# Mutating a minibinder against a bacterial SH3 domain-containing protein

The target is an SH3 domain-containing protein from a candidate division Zixibacteria bacterium.

Target sequence: MKKAKVAKSYKSAYPDPLILRSGQKLRTEEKESEWPGWTWCVDDDGRAGWVPSSYLQITENTARAITDYNANELTVDIGDELQLLEEESGWYWCENSNGERGWVPAECISDID

Starting binder: SEEARRQREIEALEREIDRLLEALSILQRLHREVMFPAYQAAEKLRGFMSEEELEALLDQIARVIGGSFDEMEEAIDREIARVRAELAAVQ

Folding the sequences together gives this model.
């Protein structure tokens, strides 16, 4: 299991994250981002968020989630220790020492073990 | 000593959490690798069945196969929580 330390702080941008179940249908929308490989999605309740494009079967302006997905982001401070569970398009899905999980930009992380 | 035994127990519990998190990561990757081709293959049946029948098939794939992965992932998460509680009690 890879462990790392936070070298640059990051504050979660989405306090009410998009949460998907496998097979769920979504609308996709164009949204400008500095992060290639992520698709902006909107569910039937109007909740929206970034989803790794590799987690989607995309057709025109719709998509189907191919796995359960949680768009939560972790707020992290320099020196925090994280376990890196997955990596997608410049972000890590992490777990902190409190058992909380969320995405953290790879640029915020160093000393990957 | 009692301190040494306690420290070994802490380390064993921490290793178990690490192993469970690794298993969860592998399982979640497998989940995605299974579901994507299943949905793609089912979409090829468009034109051989009604739209309603195809949507029912896609929903069943999500419920049965996806649901089985969900159950396994939840079981691992419960075990992680149990081990973390044991670790907290030792500390």
């Amino acid at each position: 299991m890879k462990k790392a330390k936070v070298a640059k702080s990051y504050k979660s941008a989405y306090p009410d994250p998009l949460i998907l179940r496998s097979g769920q249908k979504l609308r996709t929308e164009e949204k400008e981002s500095e992060w290639p490989g992520w698709t902006w999605c909107v569910d039937d309740d109007g909740r929206a968020g970034w989803v790794p494009s590799s987690y989607l079967q995309i057709t025109e302006n719709t998509a189907r989630a191919i796995t359960d997905y949680n768009a939560n982001e972790l707020t992290v401070d320099i020196g925090d220790e994280l376990q890196l569970l997955e990596e997608e398009s410049g972000w890590y899905w992490c777990e902190n020492s409190n058992g909380e999980r969320g995405w953290v930009p790879a640029e915020c992380i160093s000393d990957i073990d | 000593s009692e301190e040494a035994r306690r420290q070994r127990e802490i380390e064993a519990l921490e290793r178990e959490i690490d192993r469970l998190l690794e298993a969860l990561s592998i399982l979640q990757r497998l989940h995605r690798e299974v579901m994507f081709p299943a949905y793609q293959a089912a979409e090829k049946l468009r034109g051989f069945m009604s739209e309603e029948e195809l949507e029912a098939l896609l929903d069943q794939i999500a419920r049965v196969i996806g649901g089985s992965f969900d159950e396994m992932e939840e079981a691992i998460d419960r075990e992680i929580a149990r081990v973390r509680a044991e670790l907290a009690a030792v500390q």

All structures and outcomes here come from a prediction model, and none has been measured.

## H31R

H31R, in binder helix 1, is predicted to impair binding. His31 only grazes the target's Ser22, Ile66, Thr67 and Asp68. The longer arginine may not fit, but the model cannot place this variant reliably, so the cause is uncertain.

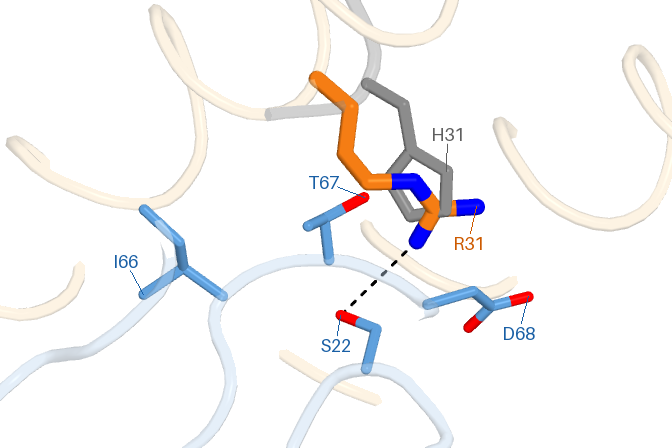
H31R beside target Ser22, Ile66, Thr67 and Asp68, with the old side chain gray, the new one orange and target residues blue. Throughout, dashed lines are the polar contacts of just the one model drawn; only those that persist from model to model count as bonds in the text.

## Y39F

With Y39F in helix 1, the design is more likely to bind, by the model, and becomes the parent. Tyr39 hydrogen-bonds to target Ser22 and the Gly23 backbone. Phenylalanine gives those bonds up, stays against target Arg64 and Ile66, and reaches Gln57 through packing and a backbone hydrogen bond. The binder's His31 now bonds to target Ser22, which may make the hydroxyl dispensable.

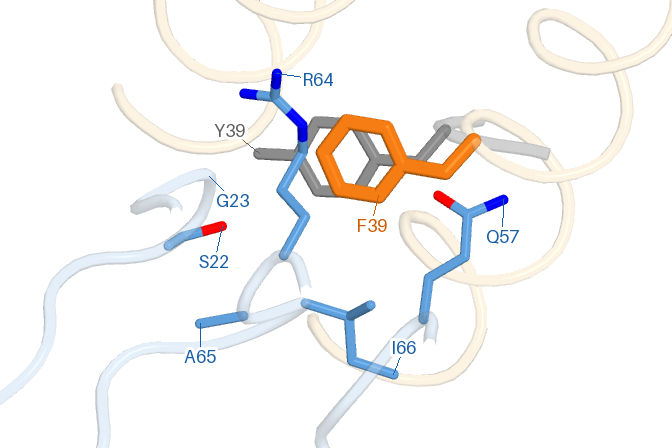
Y39F among target Ser22, Gly23, Gln57, Arg64 and Ile66.

## M35Q

M35Q, in helix 1, leaves predicted binding about the same, so the parent keeps Met35. Glutamine still rests on target Ile66 and adds a hydrogen bond to Ser22. Meanwhile the binder's Phe39 loses target Gln57, perhaps cancelling the gain.

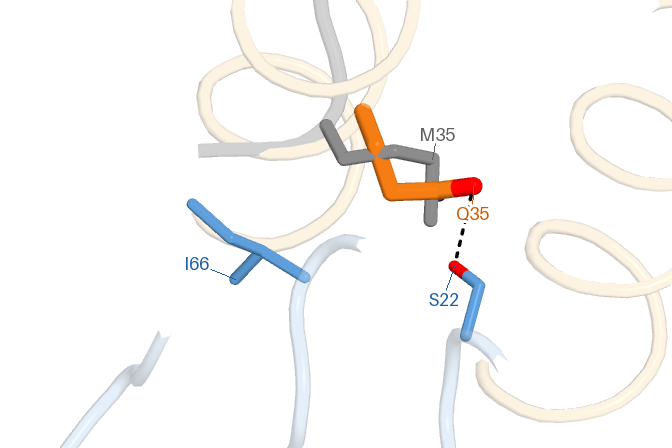
M35Q with target Ser22 and Ile66.

## L24F and D59N

Combining L24F in helix 1 with D59N in helix 2 gives a variant inferior by the score. Phe24 meets target Arg101 more fully than leucine does, but neutral Asn59 forfeits a salt bridge to target Arg64. The lost charge pair is a plausible cause, though neither mutation is tested alone.

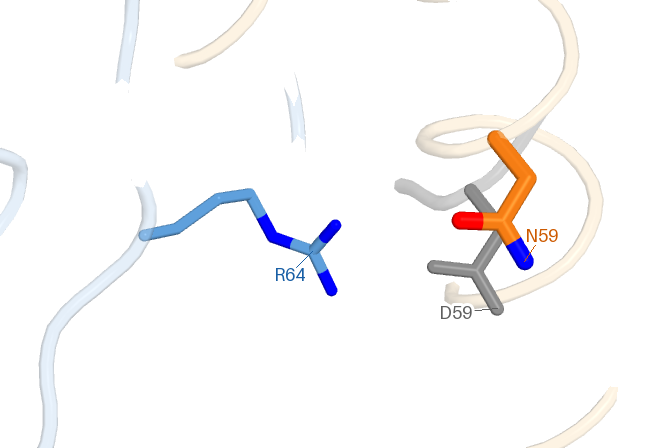
D59N next to target Arg64.

## S25V

The helix 1 mutation S25V is predicted to improve binding and is carried forward. Serine hydrogen-bonds to target Glu86 and the Leu85 backbone, whereas valine packs against both residues. This target strand seems to prefer a small nonpolar neighbor, which costs less to strip of water than a hydroxyl.

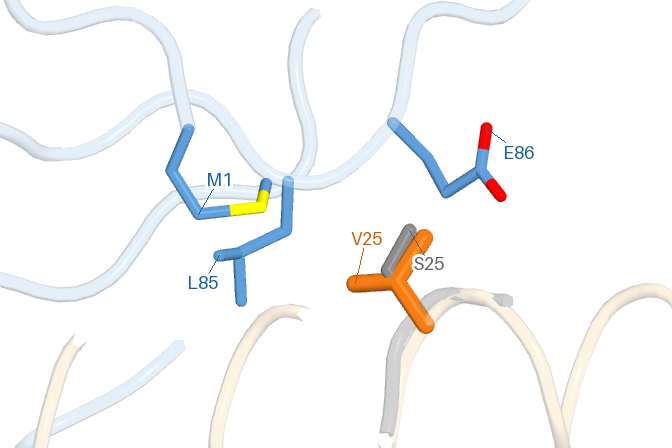
S25V near target Met1, Leu85 and Glu86.

## D77R

D77R, in helix 2, makes the design far less likely to bind, by the model. Asp77 forms a salt bridge with target Arg101, and reversing its charge presumably turns attraction into repulsion. The variant yields no dependable structure in which to check this.

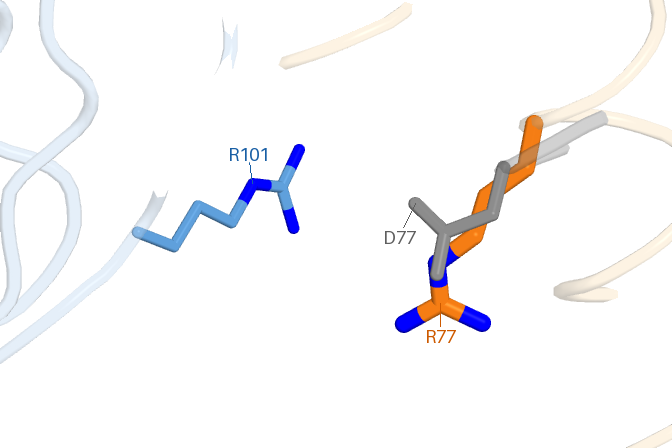
D77R with target Arg101.

## G66H and I80N

Together, G66H and I80N in helix 2 are about level with the parent by the score, and neither is kept. Both original residues make only marginal contact. His66 adds packing and hydrogen bonds with target Arg21 and Ser22, and Asn80 bonds to target Glu95. However, the binder's Arg29 loses its salt bridge to target Glu86, possibly offsetting these additions.

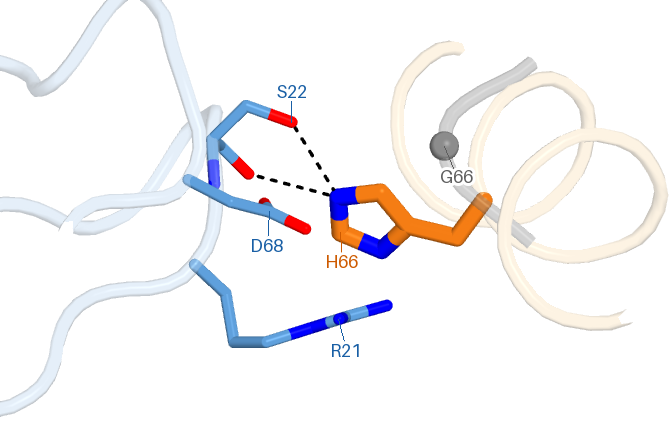
G66H by target Arg21, Ser22 and Asp68, with the old binder superimposed on the new pose.

## L58D

L58D, in helix 2, is predicted to impair binding. Leu58 lies against target Arg64, and aspartate keeps that contact while adding a salt bridge. Leucine may better suit the arginine's aliphatic stem, especially with acidic Glu55 and Asp59 already nearby on the binder. The binder's Ala62 also parts from target Gly23.

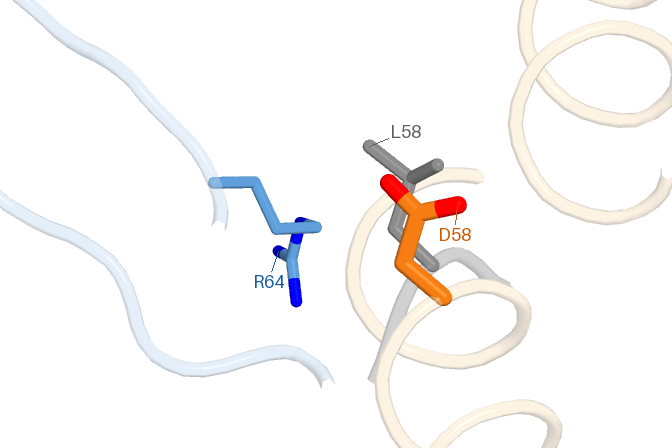
L58D beside target Arg64.

## R32I and F36N

The variant carrying R32I and F36N, both in helix 1, is inferior by the score. Ile32 retains target Tyr55 and Thr67 but loses Ile66 and the salt bridge to Glu86. Asn36 keeps target Ile66 but no longer reaches Gln57. Either the missing charge or the reduced packing could be responsible.

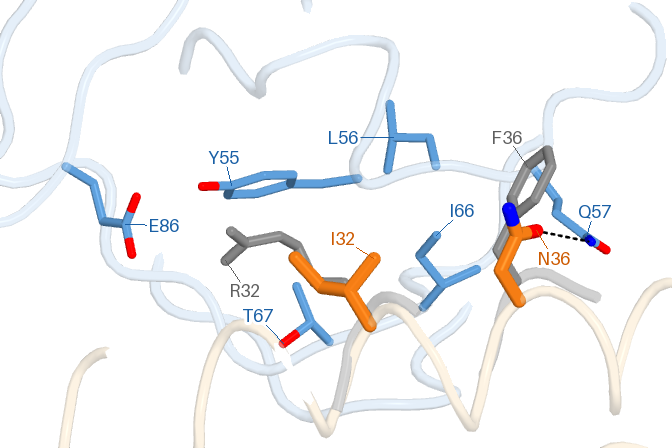
R32I and F36N with target Tyr55, Gln57, Ile66, Thr67 and Glu86.

## F36L

By the model, F36L in helix 1 makes binding more likely, and this variant becomes the parent. Leucine covers the same target residues as phenylalanine, Gln57 and Ile66, while the binder's Glu22 picks up target Met1. A smaller hydrophobic side chain may settle more easily here, though the contacts explain little.

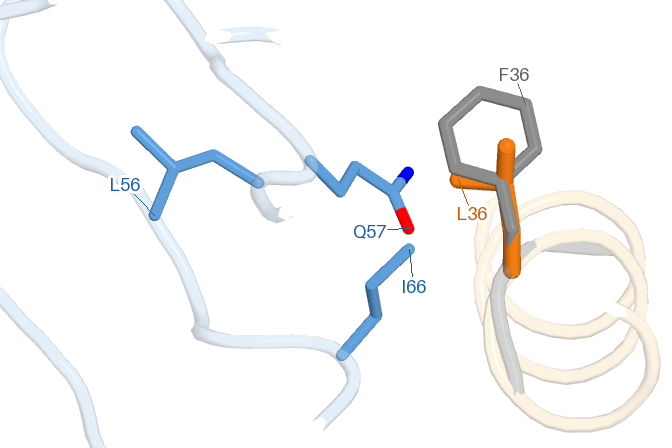
F36L near target Leu56, Gln57 and Ile66.

## H31T

H31T, in helix 1, is predicted to impair binding severely. In this parent, His31 hydrogen-bonds to target Ser22 and leans on Thr67. Threonine loses the bond and only brushes Thr67, probably being too short to span the two target loops. Binder Val25 and Arg29 also stop packing against target Glu86.

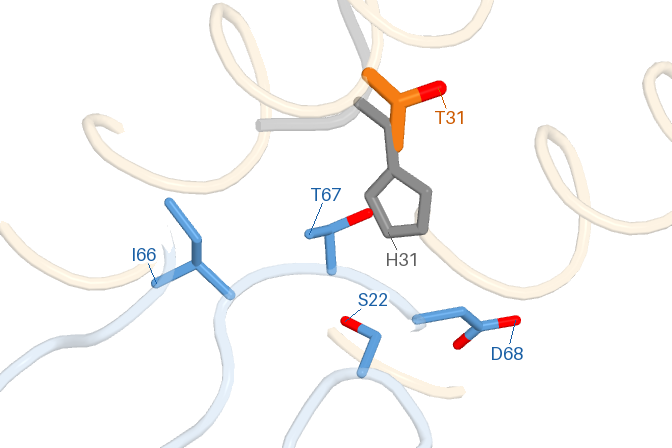
H31T among target Ser22, Ile66, Thr67 and Asp68.

## L21F

L21F, in helix 1, is far inferior to the parent by the score. Leu21 sits against target Glu95, and phenylalanine reaches Met1, Gln83 and Leu85 as well. Yet binder Glu22 loses target Met1, and binder Val25 and Arg29 lose their packing with target Glu86. The ring may gain its contacts by wedging the neighboring helical turns away.

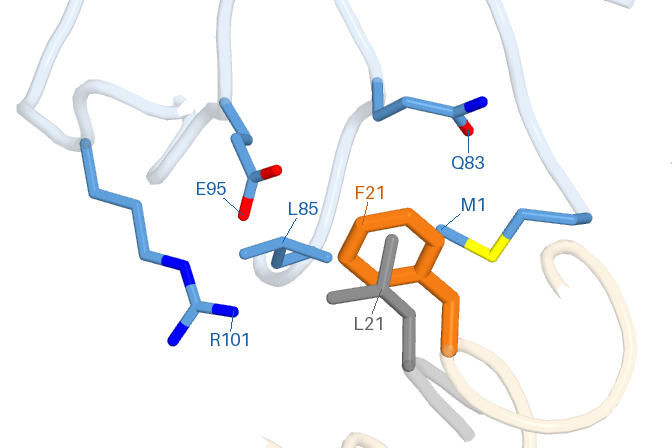
L21F with target Met1, Gln83, Leu85 and Glu95.

## L58V

With L58V in helix 2, the design is less likely to bind, by the model. Valine still touches target Arg64, but binder His31, Arg32 and Ala62 lose packing with target Thr67, Ile66 and Gly23, respectively. Like aspartate, valine favors helices less than leucine does, and it may subtly alter how the binder sits.

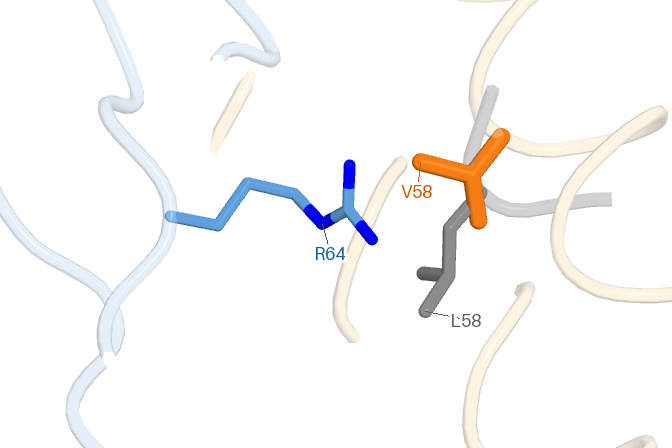
L58V next to target Arg64.

## R29Y and L58P

Pairing R29Y in helix 1 with L58P in helix 2 is predicted to impair binding greatly. Tyr29 finds no lasting partner to replace arginine's salt bridge with target Glu86. Pro58 still meets target Arg64, but binder Glu55 loses its bridge to that residue, perhaps because proline distorts the helix. The two effects cannot be separated.

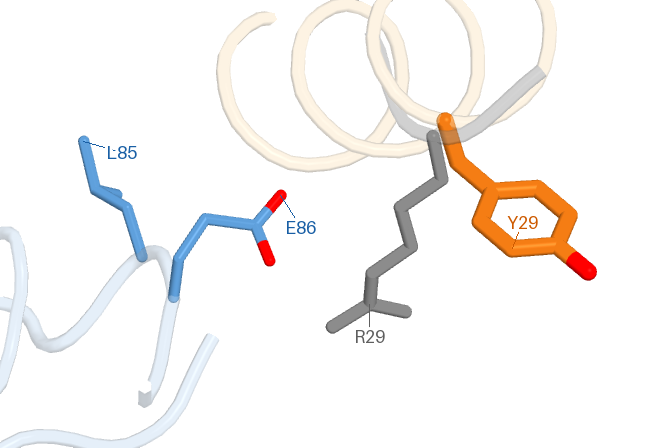
R29Y near target Leu85 and Glu86.

## V25S

V25S, which restores the starting residue in helix 1, is much inferior by the score. Serine regains its hydrogen bond to the target's Leu85 backbone but gives up valine's packing against Leu85 and Glu86. The swap in both directions suggests that nonpolar contact is worth more here than that bond.

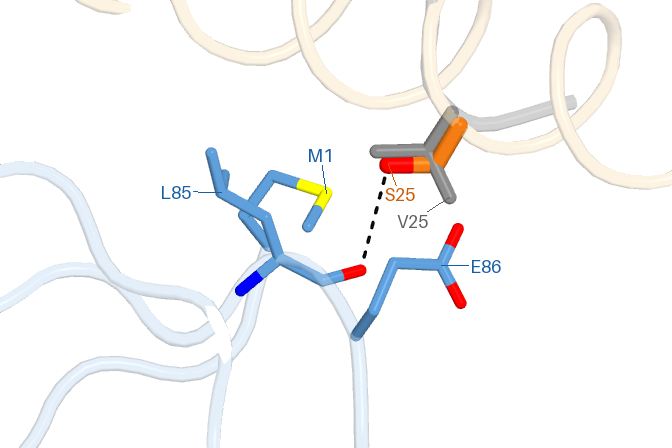
V25S beside target Met1, Leu85 and Glu86.

## Q60E and R84H

Q60E and R84H, both in helix 2, are together predicted to improve binding, and both are kept. Position 60 has no persistent target contact with either side chain. His84 replaces a salt bridge to target Glu95 with a hydrogen bond and rests against Gly99. Elsewhere, binder Asp18 gains a bond to the target's Met1 backbone, while binder Val25 slips off target Glu86. His84 makes the more visible change, but neither mutation can be credited alone.

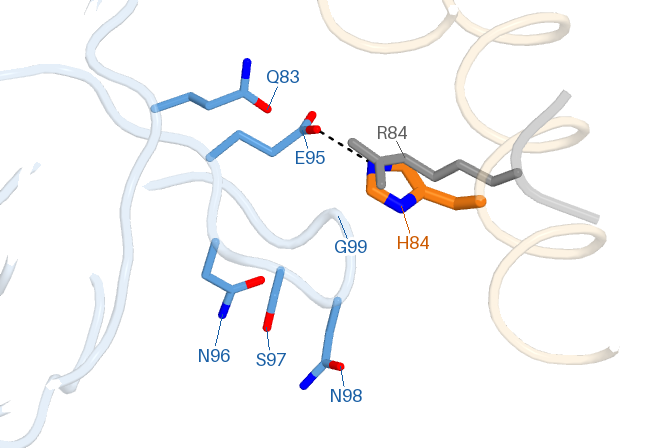
R84H with target Gln83, Glu95 and Gly99.

## What this target wants from a binder

The best design carries S25V, F36L, Y39F, Q60E and R84H. By the model it is far more likely to bind than the starting design, and its interface is predicted with confidence.

Best design: SEEARRQREIEALEREIDRLLEALVILQRLHREVMLPAFQAAEKLRGFMSEEELEALLDEIARVIGGSFDEMEEAIDREIARVHAELAAVQ

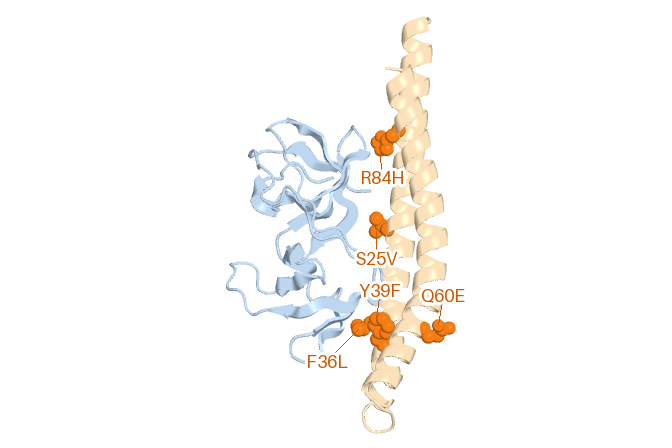
The whole complex, with the target pale blue, the binder pale orange and side chains that differ from the start as orange spheres.

Along binder helix 1, the predictions favor nonpolar side chains of the right size. Leu21 and Val25 lie against target Leu85, while Met35, Leu36 and Phe39 gather around target Ile66. Position 35 also tolerates glutamine. At position 31, histidine links target Ser22 and Thr67 and is preferred to arginine or threonine. In helix 2, position 58 does best as leucine against target Arg64.

Around this packing, the predictions favor complementary charges: binder Asp77 for target Arg101 and, on less direct evidence, binder Arg29 and Arg32 for target Glu86 and binder Glu55 and Asp59 for target Arg64. Binder His84, facing target Glu95, is favored in combination with Q60E.

The predictions argue against a positive charge at 77, a bulky ring at 21, serine at 25 and poor helix formers at 58. They also caution against judging a mutation by its own new contacts, since these often come with losses elsewhere in the interface.